HypC is a small bacterial protein that helps assemble hydrogenases. The site considered here is a largely hydrophobic helical face with an acidic residue near one end, bordered by strands and loops.

Target sequence: MCLGIPMLVRAVDDSHALCHGRGETRRISLALIEPPPPGSWVLVHLDTARAVLDPAEAAAIDAALDALEAAMTGTPLPDPADDPPPTLPPHLRERLQ

The starting binder is a nanobody: QLQLVESGGGLVQPGGSLRLSCEASGFTFEAIAKYWYRQAPGKQRELVAFILRFGIAAYADSVKGRFTISRDNAKNTVYLQMNSLRPEDTAIYYCVTEILLGGISVKYWGKGTPVTVSS

Predicted structure:
Amino acid sequence: MCLGIPMLVRAVDDSHALCHGRGETRRISLALIEPPPPGSWVLVHLDTARAVLDPAEAAAIDAALDALEAAMTGTPLPDPADDPPPTLPPHLRERLQ
Amino acid sequence: QLQLVESGGGLVQPGGSLRLSCEASGFTFEAIAKYWYRQAPGKQRELVAFILRFGIAAYADSVKGRFTISRDNAKNTVYLQMNSLRPEDTAIYYCVTEILLGGISVKYWGKGTPVTVSS
């Protein structure tokens, strides 16, 4: 498997985690990261957890993977960039500056 | 202001190569992901490739083995090396940078750079 996918950690032992994501449940090596608690999201590549993910980041990666699948099947996806450039709320504009 | 500038597009013969670049300026937030999309005339926009902040990349099946995405985080720049180009790769190519703002994913799109592959 060449793709990194987000998976939810369900159970952890010292060296491995039982993880679920994208319709699969797999035993994932934790050799490259500090074992996270159950309920954490991890980026999985080659049956190995590579990083702990923020839940919003996990969702963003899932959306990107959905877009790749749609590209392979020709299925339209909503695209926020087709909307006019958004005016950010003032508090978020300040954080960009 | 936040800006994305694509470059490297143009006219090329089948079998040729192009290297697209996209530099993000006007902010210092680390991108969680960078993308290349393309849209051919009369067709739906499609994701070509993306690369995560950790360097792991994914590709549409139509470009695997021919295209390579990479990023330079120090320059906030994403690249698309396109080899063995075919007429069906003709499209406007858009770069996208995705960041987290207060736990919310926000995507910023470039204006696009045209690529024409013509025999």

Numbering runs sequentially along each chain and follows no antibody scheme. Every structure and binding effect here is computed, not measured. Each step is compared with the parent, the best design up to that point.

The first step is Arg53→Lys in the binder's CDR2, where arginine forms a salt bridge with target Glu57. Once assessed, the variant is predicted to underperform the parent. Its placement on HypC is uncertain, suggesting that positive charge alone cannot replace arginine's reach and hydrogen bonding.

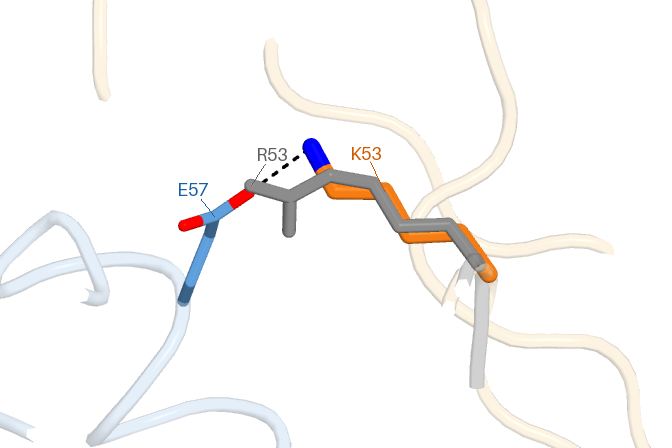
Arg53→Lys beside target Glu57, with the old side chain in gray, the new one in orange and target residues in blue. In every panel, a dashed line is a polar contact in that particular model; some don't hold up in repeat predictions, and the text doesn't count them.

Arg53→Tyr replaces the same partner of Glu57 with an aromatic ring. If it is introduced, binding is expected to weaken sharply. No reliable pose emerges, plausibly because a neutral tyrosine cannot form the salt bridge.

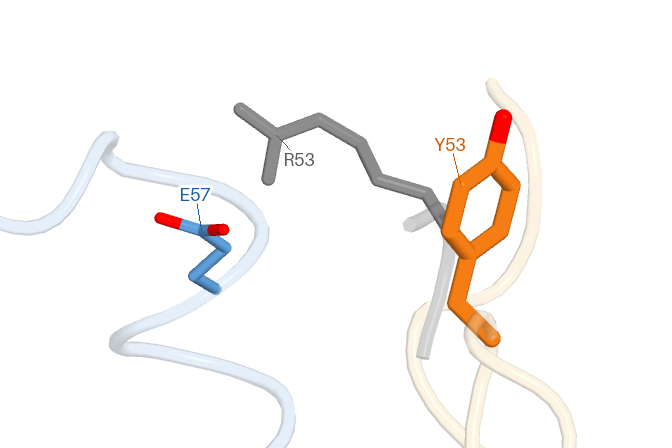
Arg53→Tyr beside target Glu57.

In CDR3, Leu101→Arg changes a residue that grazes target Leu96. The substitution is predicted to be neutral for binding. The arginine lies near the like charge of target Arg95, and binder Phe29 loses its contact with that residue. Neither seems costly, and the parent stays.

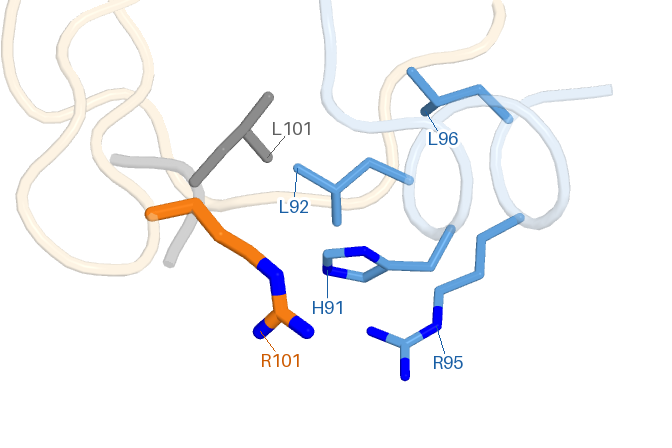
Leu101→Arg with target His91, Leu92, Arg95 and Leu96.

Ala33→Leu enlarges a CDR1 residue that has no consistent target contact. In the prediction, this binder outperforms the parent by a wide margin. Leucine rests against target Ile61, probably filling hydrophobic space that alanine leaves empty, although binder Phe29 loses contact with target Arg95 and Leu96. Leu33 is carried forward.

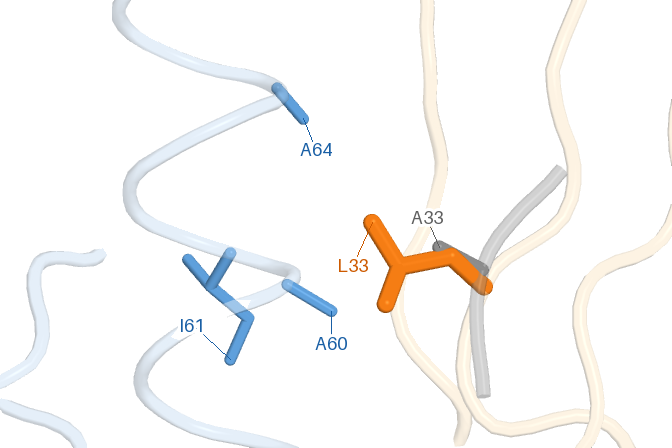
Ala33→Leu with target Ala60, Ile61 and Ala64.

The next step pairs Phe50→Met with Ala58→Val in CDR2. Phe50 lies across target Ala64, Leu65 and Leu68, while Ala58 only brushes Leu3 and Leu68. If both are introduced, predicted binding weakens greatly. The binder cannot be placed with confidence. Losing the broad ring against the helix is a plausible cause, but the valine may share the blame.

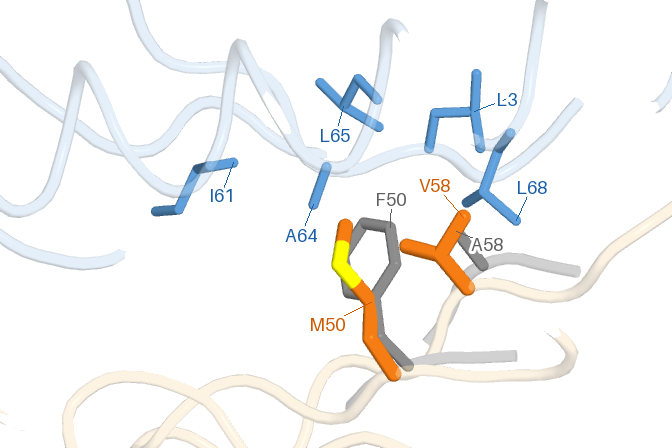
Phe50→Met and Ala58→Val with target Leu3, Ile61, Ala64, Leu65 and Leu68.

Tyr35→Thr shortens a CDR1 side chain that sits against target Ala64. The substitution is computed to be neutral, and it is not kept. Threonine makes no lasting contact, the binder shifts, and its Leu33 leaves target Ile61. The contacts do not explain why these losses are tolerated.

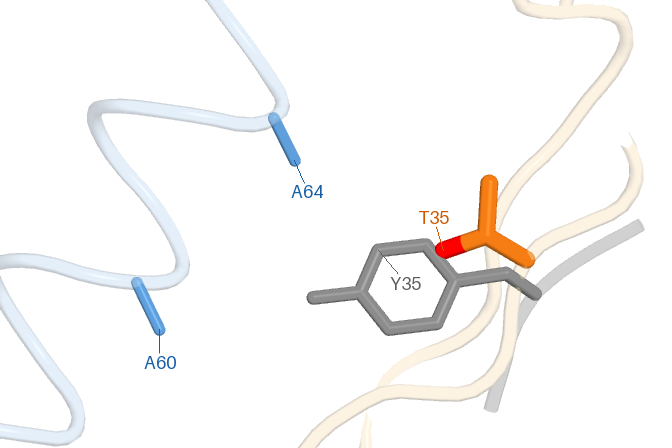
Tyr35→Thr with target Ala60 and Ala64.

Glu98→Ile puts a hydrophobic residue at a CDR3 position that skims target Ala60. As modelled, the variant falls far short of the parent and has no dependable pose. So faint a contact hardly explains this, and the branched, nonpolar side chain may instead disturb the loop itself.

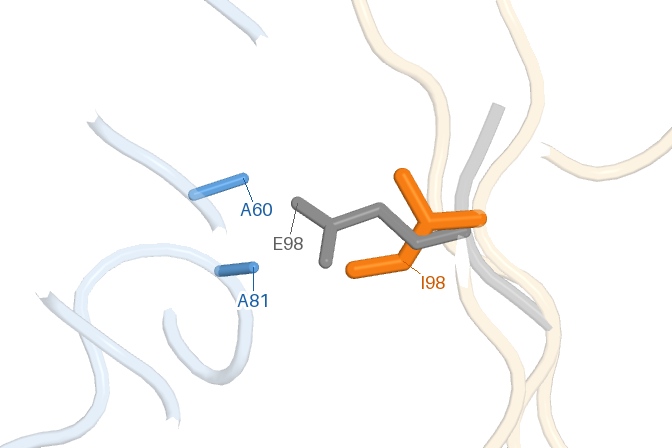
Glu98→Ile, laid onto the parent's pose, with target Ala60 and Ala81.

Glu98→Gln keeps the shape of that side chain near Ala60 but removes its charge. With glutamine in place, binding is expected to stay about the same. The light contact persists. Taken with the isoleucine result, this suggests that polarity or shape matters here more than charge. The parent retains Glu98.

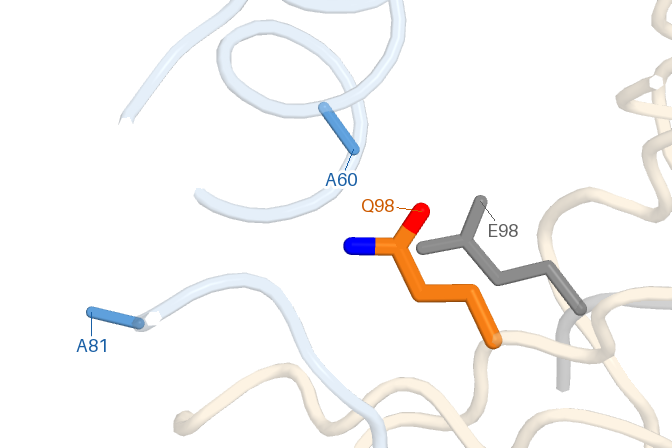
Glu98→Gln with target Ala60 and Ala81.

Lys107→Thr alters a CDR3 residue in marginal contact with target Asp82. The substitution is predicted to be strongly unfavorable, and it leaves the binding geometry unresolved. Lysine may offer a loose attraction to this acidic stretch of HypC, or threonine may suit the loop poorly.

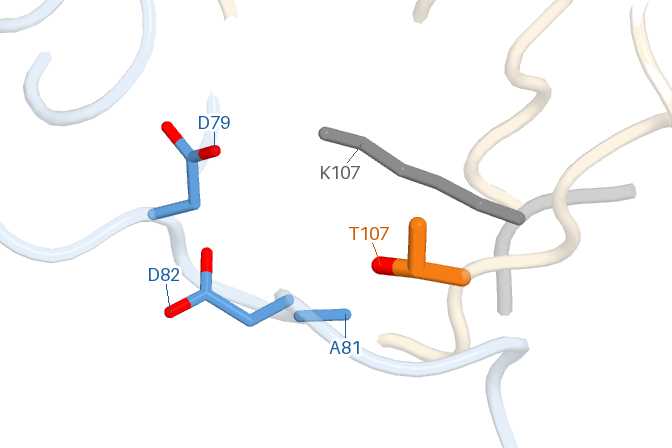
Lys107→Thr with target Asp79, Ala81 and Asp82.

Arg53→Phe returns to the arginine that both leans on target Glu57 and pairs with its charge. When assessed, the binder is predicted to underperform the parent badly. There is no trustworthy pose, and as with tyrosine, the likely reason is a ring with no charge to offer the carboxylate.

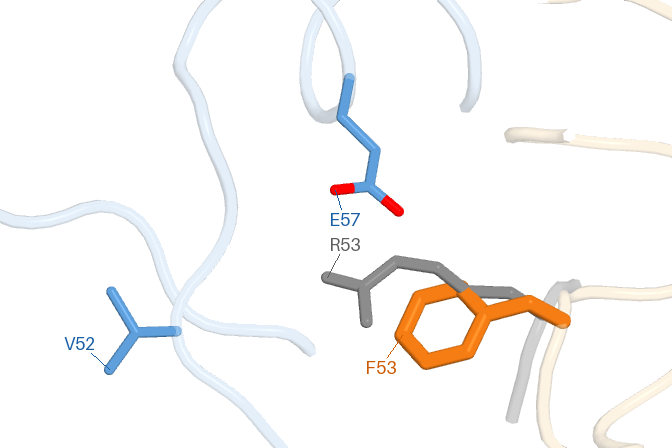
Arg53→Phe, laid onto the parent's pose, with target Val52 and Glu57.

Ala58→Phe and Lys107→Tyr add rings at two positions of slight contact, the first near target Leu3 and Leu68, the second near Asp82. If the pair is introduced, modelled binding weakens. In a shifted pose, Phe58 meets target Leu3, Gly4 and Leu65, while Tyr107 meets Leu77 and Pro78. The added packing may fail to repay the shift or the lost lysine, though the two substitutions cannot be separated.

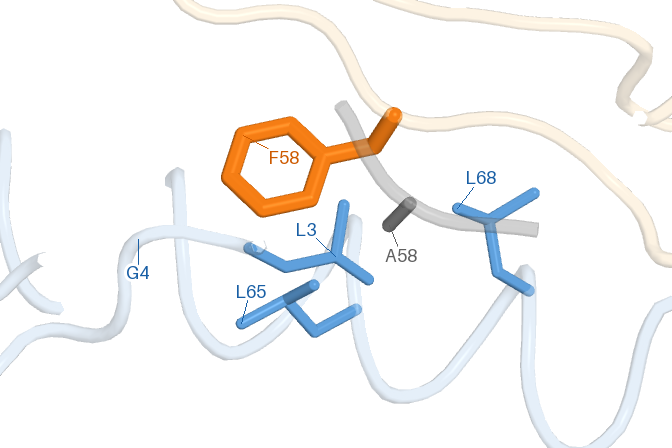
Ala58→Phe with target Leu3, Gly4, Leu65 and Leu68.

Ile104→Arg and Tyr108→Phe come together in CDR3. Ile104 has no stable target partner, and Tyr108 just reaches target Leu96. The combination is predicted to be favorable for binding. The binder repositions, with Phe108 against target Leu88 and Arg104 grazing Ala56. Better hydrophobic packing could be responsible, as could a polar residue at a seemingly exposed position. Both substitutions enter the parent.

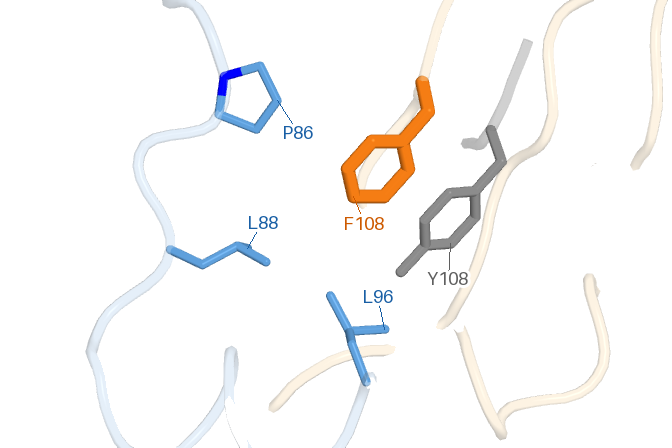
Tyr108→Phe with target Pro86, Leu88 and Leu96.

Ile32→Leu moves the branch point of a CDR1 side chain resting on target Glu57. The computed result puts this binder behind the parent. Leucine keeps the contact, but the pose moves and binder Leu100 comes away from target Asp54. Isoleucine's shape may help seat the neighboring loops.

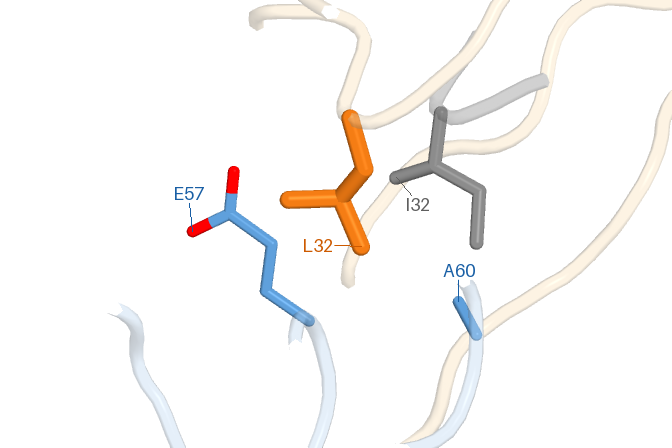
Ile32→Leu with target Glu57 and Ala60.

Arg53→His places an imidazole where arginine bridges to target Glu57. If it is introduced, predicted binding drops steeply. Histidine scarcely reaches the glutamate, although binder Ala58 gains contact with target Leu3. Short and mostly uncharged, histidine probably cannot sustain the bridge.

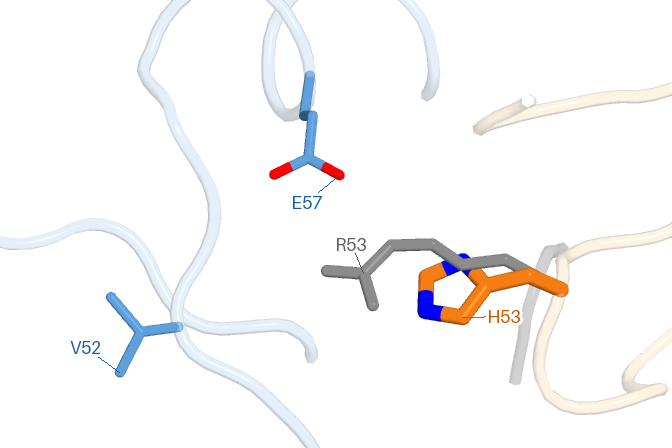
Arg53→His with target Val52 and Glu57.

Phe27→Met and Arg104→Lys change a CDR1 residue with no regular target contact and a CDR3 residue that brushes target Ala56. Together they are predicted to be neutral, and neither is kept. Neither new side chain engages HypC consistently, which fits a peripheral role for both positions.

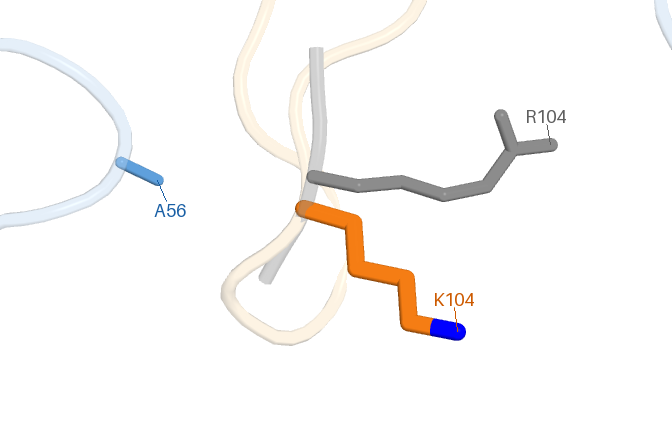
Arg104→Lys with target Ala56.

Leu52→Thr brings a smaller, more polar residue to a CDR2 position touching target Leu43 and Ile61. On assessment, the binder is predicted to outperform the parent. Threonine keeps the Ile61 contact, while binder Ile56 now settles against target Leu43 and Arg50. The smaller side chain may give the loop room to approach the strands. Thr52 is retained.

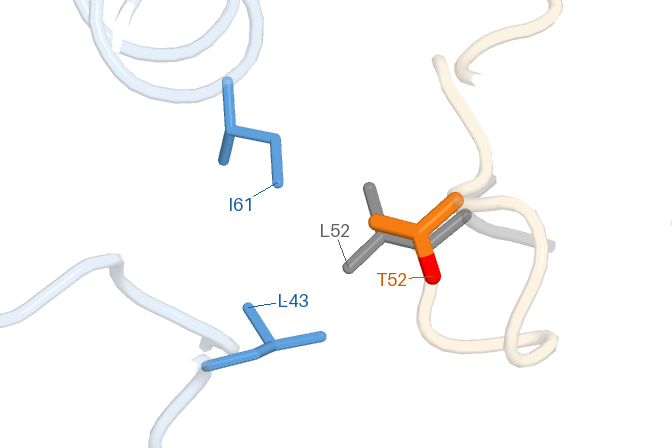
Leu52→Thr with target Leu43 and Ile61.

The best design of the series carries Ala33→Leu, Leu52→Thr, Ile104→Arg and Tyr108→Phe. It ranks far above the start in predicted binding, and its interface is modelled with confidence.

Final sequence: QLQLVESGGGLVQPGGSLRLSCEASGFTFEAILKYWYRQAPGKQRELVAFITRFGIAAYADSVKGRFTISRDNAKNTVYLQMNSLRPEDTAIYYCVTEILLGGRSVKFWGKGTPVTVSS

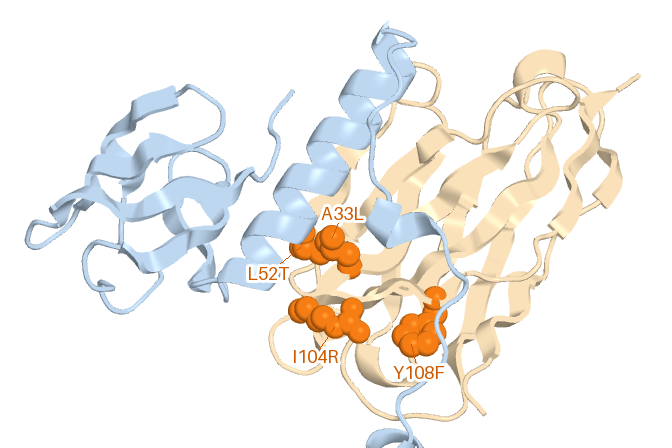
The final complex, with HypC in pale blue, the binder in pale orange and side chains that differ from the start as orange spheres.

Against HypC, the predictions favor a hydrophobic surface along the helix, anchored by binder Arg53 pairing with target Glu57. Lysine, histidine, tyrosine and phenylalanine all fall short there. Beside that anchor, isoleucine is preferred to leucine at binder position 32, and leucine is much preferred to alanine at 33, where it covers target Ala60 and Ile61. Binder Leu47 and Phe50 continue the surface over target Ala64, Leu65, Ala67 and Leu68. Tyr35 also meets the helix but appears replaceable.

At the strands, the predictions favor a compact threonine at binder position 52, with hydrophobic Phe54 and Ile56 covering target Leu43 and its neighbors. In CDR3, Leu100, Leu101 and Val106 supply packing, and the models prefer glutamate or glutamine to isoleucine at 98, and lysine at 107. Arg104 and Phe108 are favored as a pair, though neither is a main contact in the final model. The changes to avoid are replacing Arg53, swapping Phe50 and Ala58 together for methionine and valine, and putting rings at 58 and 107 together, where more contact comes with weaker predicted binding.